# Fitting a nanobody to a pyridoxamine 5'-phosphate oxidase domain

How does a binder grip a surface where greasy side chains lie among small hydroxyls and backbone groups? It must cover the hydrocarbon without stranding polar atoms that give up their water. That is the problem at this site on a pyridoxamine 5'-phosphate oxidase N-terminal domain-containing protein from Betaproteobacteria. All structures and binding effects here are computed, not measured.

Target: MDATQNLTLRRLLRSRAVAALGTVEKGEPFVSMVPYILHGAGADFLIHVSGLSAHTRQMLAQPRVSIMVSAAEDAVGDDGAAIQAQALPRVTVQGNATRIDPASRAYAAGKAAYLERFPSAQQMFELPGFSLFAISPRSARFIAGFGKAHSLSQETWAQAVGPA

Starting nanobody: QVQLVESGGGLVQAGGSLRLSCAASGSVFIIDDMGWYRQAPGKERELVAAIDVADGVTYYADSVKGRFTISRDNAKNTVYLQMNSLKPEDTAVYYCAALDELTNIDYWGQGTQVTVSS

Predicted starting complex, target first:
């Protein structure tokens, strides 16, 4: 991917607050919506989820997941024109979900970063039923719009999305 | 704006049964999931059983499968945990919890003690 495509991907991910999360239970797919941030050198997705939610139990039982972020349906192109729905920028990531140990330094850092983005989430971190998960990307497929598709490796993802 | 009140805990001999109840009040229409957690001394709070309010799908921790049954009476906004074949390792404070998936806010009861003697 070139520098313009990297910028498009970064803008997509930074402009959205929620992602579609795909989980699996006994071969059956499940899709849910989760708020997320990107965090760390590998540009992991961090999500803060309740134990009562099906996706939490599914990630604990089987960690291979998918996460998708798409542009808003009312997004406009560089020329200010409406983007056709199938041309909306979007990225699908295959990754592994790992519960972050609440006693770890990684948890403290992830919590701080999450609360910087979502300050209202402070009260959920005080609830005993919630967990912080990292989704570590293995690969991604990025649709930049106008029919352009790009496949990213873990390394290419980190270079395109991770800290400069 | 959701309050949960547990009842039905107590002392019981191993092999015995107890039925826990959790009555929800307040803005109960926001609740999407309900369940029971337990916490033994020195251990993390663990999910024991859960039920989806809309479709009734249930979940059980492996340690309680076949012995515990979660159910819900939607008319009463009450969730039950029928605990059969109780073992000393089931001794814990049992907490009812409810989730509003729209806001990701959990609501919790005060807990009820279950003690299983040998």
């Amino acid at each position: 991917m070139d520098a313009t495509q990297n910028l498009t991907l970064r803008r997509l991910l930074r402009s959205r607050a929620v992602a579609a999360l795909g989980t699996v239970e006994k071969g059956e797919p499940f899709v849910s919506m989760v708020p997320y941030i990107l965090h760390g050198a590998g540009a992991d997705f961090l999500i803060h989820v309740s134990g009562l939610s099906a996706h939490t139990r599914q990630m604990l039982a089987q960690p291979r997941v998918s996460i998708m972020v798409s542009a808003a349906e009312d997004a406009v192109g560089d020329d200010g024109a409406a983007i056709q729905a199938q041309a909306l920028p979007r990225v699908t990531v295959q990754g592994n979900a790992t519960r972050i140990d609440p006693a770890s330094r990684a948890y403290a850092a992830g919590k701080a970063a999450y609360l910087e983005r979502f300050p209202s989430a402070q009260q959920m971190f005080e609830l005993p039923g919630f967990s912080l998960f990292a989704i570590s990307p293995r690969s991604a497929r990025f649709i930049a719009g106008f029919g352009k598709a790009h496949s990213l490796s873990q390394e290419t993802w980190a270079q395109a999305v991770g800290p400069a | 704006q959701v309050q949960l009140v547990e009842s039905g805990g107590g002392l019981v001999q191993a092999g015995g049964s107890l039925r826990l109840s959790c009555a929800a009040s307040g803005s109960v229409f926001i609740i999407d999931d309900m369940g029971w957690y337990r916490q033994a001394p020195g251990k993390e709070r663990e999910l024991v059983a859960a039920i989806d309010v809309a479709d009734g799908v249930t979940y059980y921790a492996d340690s309680v499968k076949g012995r515990f049954t979660i159910s819900r009476d939607n008319a009463k906004n009450t969730v039950y945990l029928q605990m059969n074949s109780l073992k000393p390792e089931d001794t814990a404070v049992y907490y009812c919890a409810a989730l509003d998936e729209l806001t990701n806010i959990d609501y919790w009861g005060q807990g009820t003690q279950v003690t299983v003697s040998s």

Numbering runs sequentially along each chain, not by an antibody scheme. The binder's CDR3 loop meets target Ser50, Leu52, Ser53 and Phe130, while framework residues and CDR2 reach Leu52, Arg57, Arg99, Pro128 and Gly129. Each trial makes one swap in the parent, the best design so far.

## Ile30Ser

Binder Ile30, in CDR1, has no lasting contact with the target. With serine, predicted binding is about the same, and the parent stays. Serine makes no steady contact either, so the interface probably ignores this position.

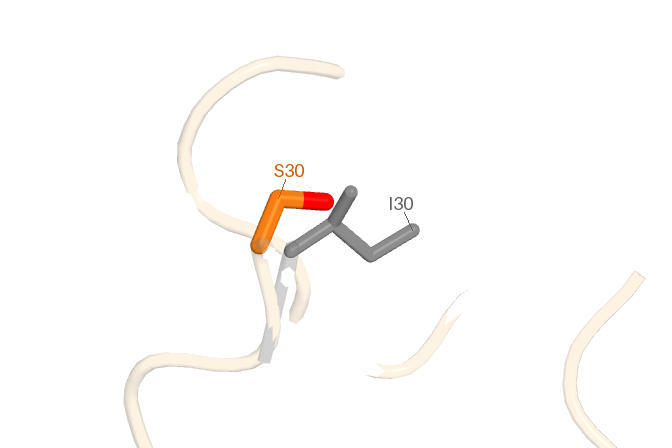
Ile30Ser, with the old side chain gray and the new one orange; target residues, blue in these close-ups, are too distant to be drawn. Dashes in these pictures mark polar contacts in a single prediction; the description keeps to bonds found in a majority of the models.

## Gly35Met

Gly35, also in CDR1, grazes target Leu52. Methionine makes a far poorer predicted binder and is dropped. No reliable docking emerges, suggesting that a long side chain cannot fit where glycine has only hydrogen.

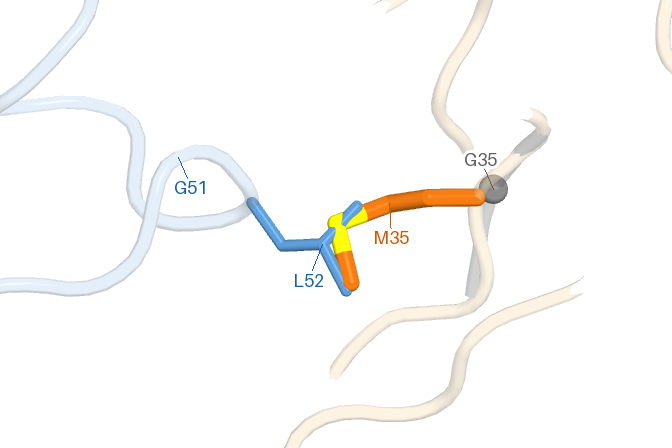
Gly35Met laid onto the parent's pose, beside target Gly51 and Leu52.

## Ile105Val

In CDR3, Ile105 brushes target Met124. The valine variant is a comparable predicted binder, so isoleucine stays. Valine does settle against Met124, but either branched hydrocarbon seems adequate here.

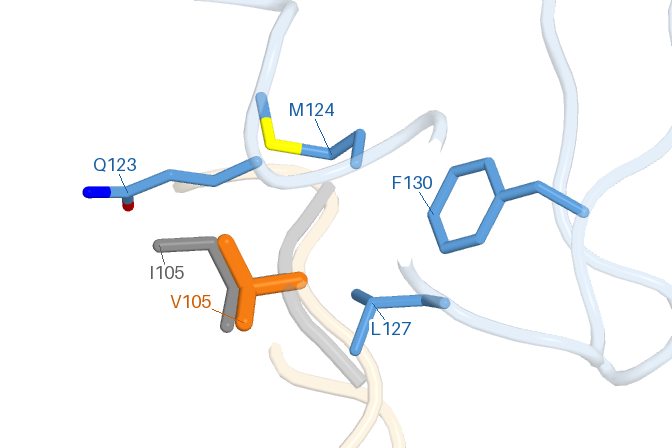
Ile105Val with target Gln123, Met124, Leu127 and Phe130.

## Gly35Leu

Leucine now replaces the glycine that skims target Leu52. This is a much poorer predicted binder, and the parent keeps glycine. As with methionine, the binding geometry is uncertain. Matching hydrophobic groups presumably helps only when there is room for both.

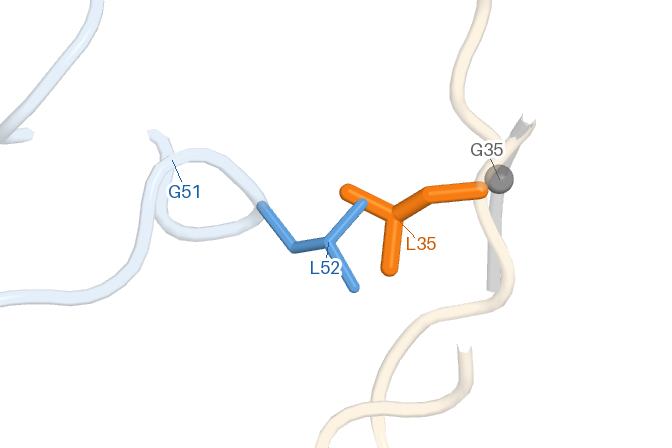
Gly35Leu laid onto the parent's pose, near target Gly51 and Leu52.

## Leu99Lys

Leu99 of CDR3 rests against target Ser50, Leu52 and Ser53. Lysine yields a far poorer predicted binder and is rejected. The complex has no dependable arrangement, plausibly because a snug hydrocarbon gives way to a charge that is costly to bury.

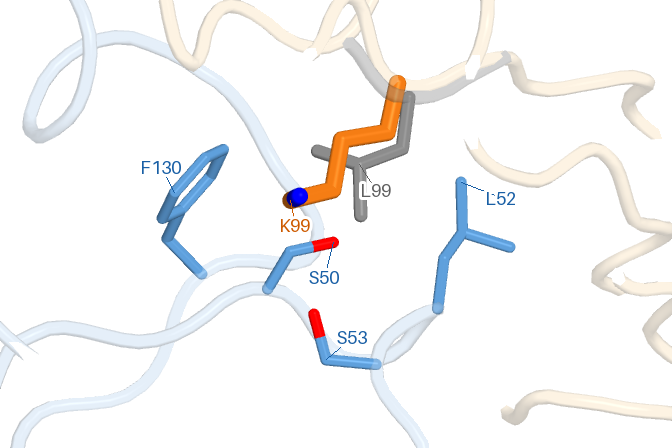
Leu99Lys with target Ser50, Leu52, Ser53 and Phe130.

## Ala97Met

Ala97, at the base of CDR3, lightly touches target Leu52. The methionine variant is a much poorer predicted binder, so alanine remains. It cannot be placed with confidence, which hints at tight space beside Leu52.

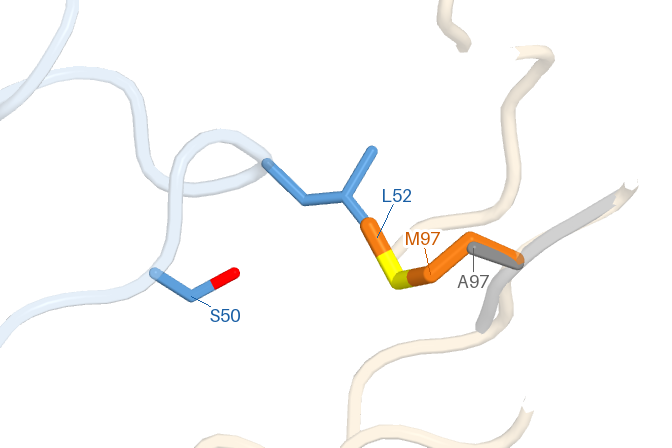
Ala97Met laid onto the parent's pose, with target Ser50 and Leu52.

## Thr103Ala

Thr103 in CDR3 makes glancing contact with target Met124. Alanine gives a far better predicted binder, which becomes the parent.

Ala103 itself has no steady target contact, but its neighbors gain. Binder Asn104 now hydrogen-bonds to the backbone of target His48, and Ile105 lies against Met124. Removing threonine's branched side chain may let the loop settle more closely, so a swap can act through the residues around it.

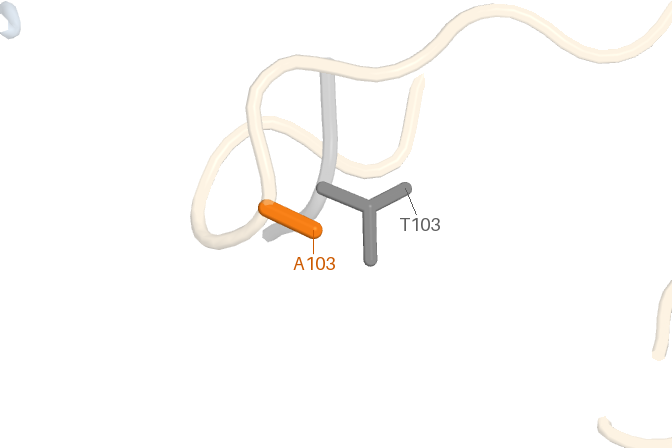
Thr103Ala, with no target residue near enough to be drawn.

## Asp106Glu

Asp106 in CDR3 hydrogen-bonds to target Ser50 and leans on Phe130. Lengthening it to glutamate makes a poorer predicted binder, and aspartate is retained.

Glutamate preserves those contacts and also meets target Gly129, hydrogen-bonding to its backbone. However, binder Asn104 loses its bond to His48. The extra methylene may shift the loop, giving up more than it gains.

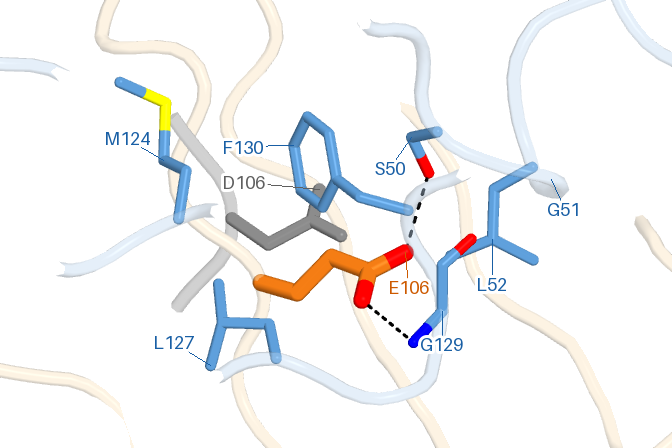
Asp106Glu among target Ser50, Gly51, Leu52, Met124, Leu127, Gly129 and Phe130.

## Asn104Pro

Binder Asn104 bonds to the target's His48 backbone and sits against Phe130. With proline, the design is a far poorer predicted binder and is set aside. Pro104 only grazes Met124 and Phe130. It cannot donate a hydrogen bond and it constrains the backbone, and either could explain the loss.

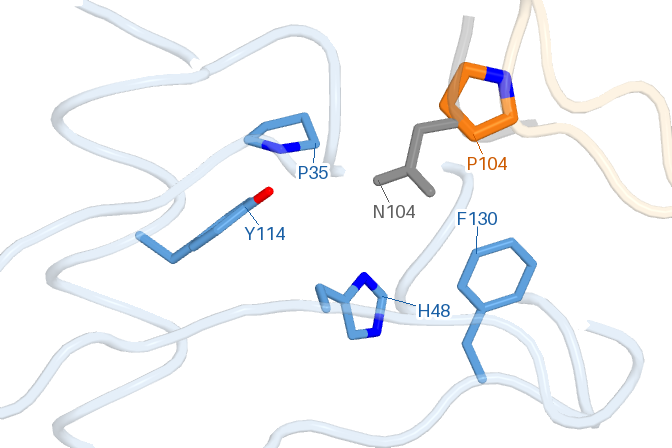
Asn104Pro with target Pro35, His48, Tyr114 and Phe130.

## Asp106Phe

Phenylalanine replaces the aspartate that links target Ser50 and Phe130. The result is a much poorer predicted binder, leaving the parent unchanged. No trustworthy pose appears. Although aromatic rings can stack, this one cannot hydrogen-bond to Ser50 and is probably too bulky.

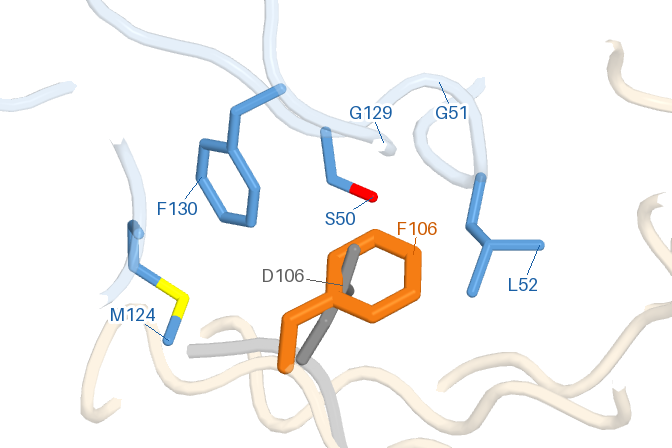
Asp106Phe laid onto the parent's pose, with target Ser50, Gly51, Leu52, Met124, Gly129 and Phe130.

## Ala98Gly

Ala98 in CDR3 just reaches target Leu52. Trimming it to glycine produces a poorer predicted binder, so alanine stays. The faint contact persists and does not explain the decline; glycine may loosen the loop's base.

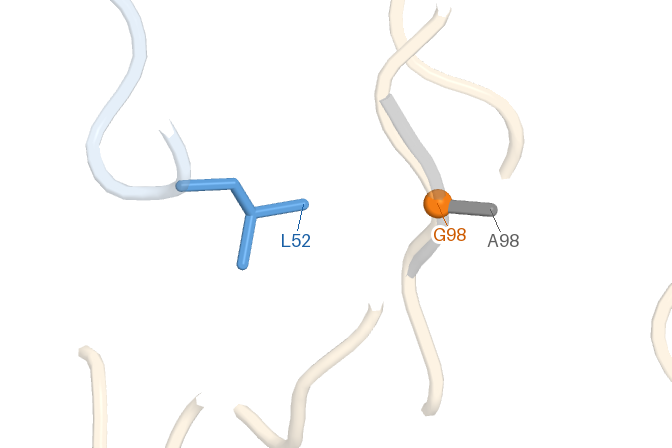
Ala98Gly near target Leu52, with the parent laid onto the new pose.

## Ala97Arg

Arginine takes the place of Ala97, which skims target Leu52. It makes a far poorer predicted binder and is discarded. Docking is unresolved, as with methionine, so size is the likely shared problem, perhaps compounded here by charge.

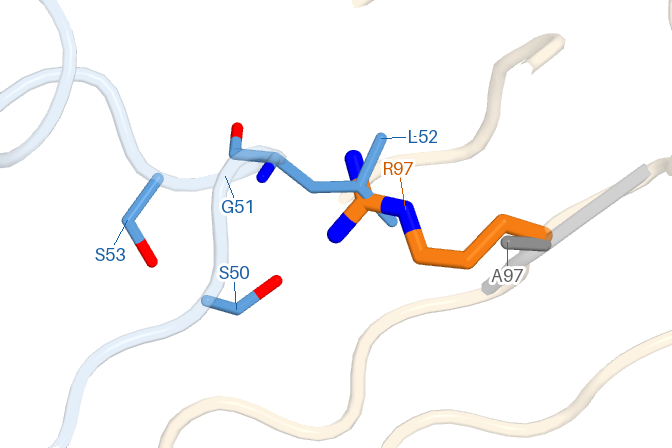
Ala97Arg laid onto the parent's pose, with target Ser50, Gly51, Leu52 and Ser53.

## Asp106Tyr

Tyrosine is tried for Asp106, the partner of target Ser50 and Phe130. This variant is a much poorer predicted binder and is not kept. Its placement is unreliable. A hydroxyl at the far end of a ring seems no substitute for a short carboxylate.

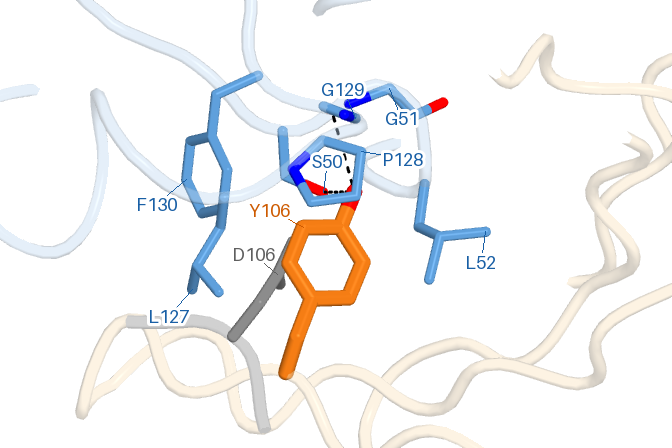
Asp106Tyr with target Ser50, Gly51, Leu52, Leu127, Pro128, Gly129 and Phe130.

## Glu101Arg

Glu101 of CDR3 brushes target Ser32, Ser53 and His55. Reversing its charge gives a better predicted binder, and this becomes the parent, with Ala103 retained. Arg101 forms no persistent target contact, so contacts offer no clear explanation. Removing a poorly paired carboxylate, or making the acidic loop less negative, may help.

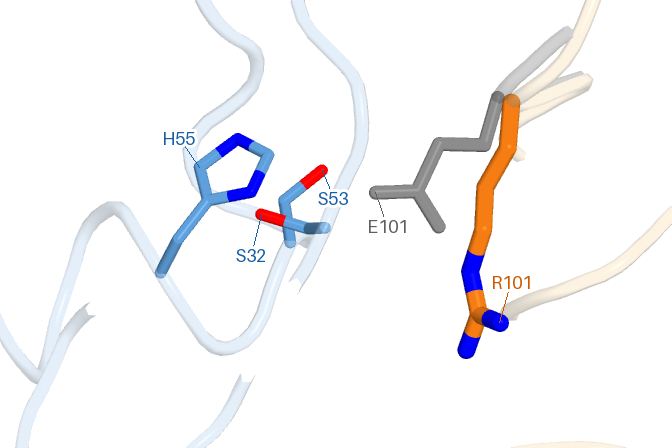
Glu101Arg with target Ser32, Ser53 and His55.

## Ala97Pro

Proline replaces Ala97 at the fringe of target Leu52. A far poorer predicted binder results, and the parent stands.

Pro97 presses against Leu52, but binder Tyr37 loses target Gly129, Leu99 loses Ser53, and Asn104 loses its bond to His48. Like methionine and arginine, proline may crowd this spot, and its ring may also distort the backbone.

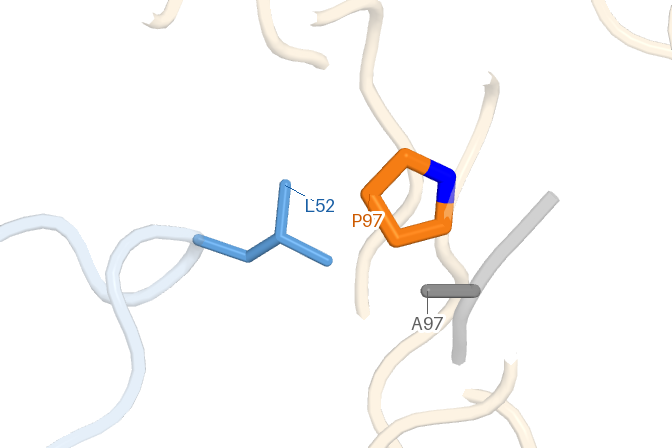
Ala97Pro beside target Leu52.

## Asp106Pro

Here proline replaces Asp106, with its Ser50 hydrogen bond and Phe130 contact. The variant is a far poorer predicted binder, so aspartate stays. No convincing pose is found. Proline removes the carboxylate and restricts the loop, consistent with a position that needs both polarity and a particular shape.

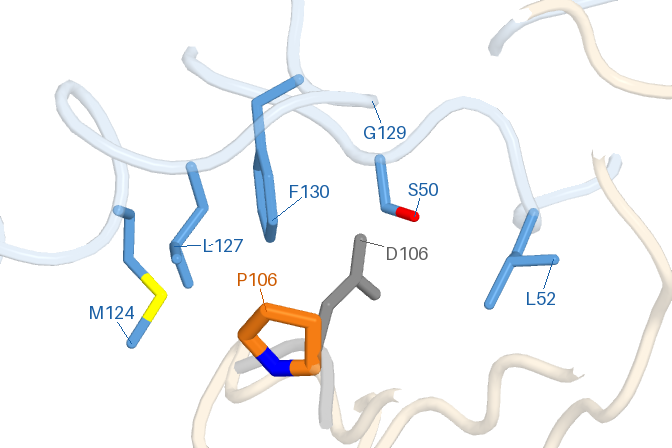
Asp106Pro with target Ser50, Leu52, Met124, Leu127, Gly129 and Phe130.

## The resulting design

The best design carries Thr103Ala and Glu101Arg. It is a far better predicted binder than the start, and its modelled interface is moderately confident.

Final nanobody: QVQLVESGGGLVQAGGSLRLSCAASGSVFIIDDMGWYRQAPGKERELVAAIDVADGVTYYADSVKGRFTISRDNAKNTVYLQMNSLKPEDTAVYYCAALDRLANIDYWGQGTQVTVSS

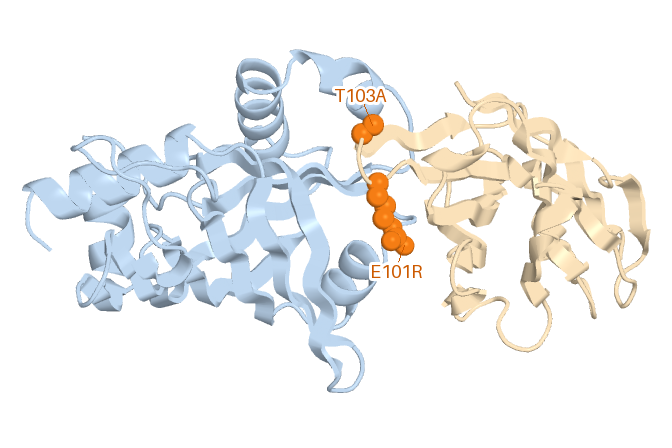
The final complex, with the target pale blue, the binder pale orange and the changed side chains as orange spheres.

## What this target wants

The predictions favor a closely fitted CDR3. Hydrophobic Leu99 covers target Ser50, Leu52 and Ser53. Short, polar Asn104 and Asp106 flank Phe130 while hydrogen-bonding to the His48 backbone and Ser50, respectively. A branched hydrocarbon at binder position 105 meets Met124. Around the loop, binder Tyr37 contacts Leu52 and Gly129, Arg45 contacts Pro128, and Tyr59 contacts Arg57, though no trial tests them.

Beside target Leu52, the predictions favor keeping the binder's small Gly35, Ala97 and Ala98. They also prefer alanine to threonine at 103 and arginine to glutamate at 101, although neither holds the target directly. They disfavor bulk at 35 and 97, lysine at 99, longer or aromatic side chains at 106, and proline at 97, 104 or 106. A new contact is not enough if it costs those already in place.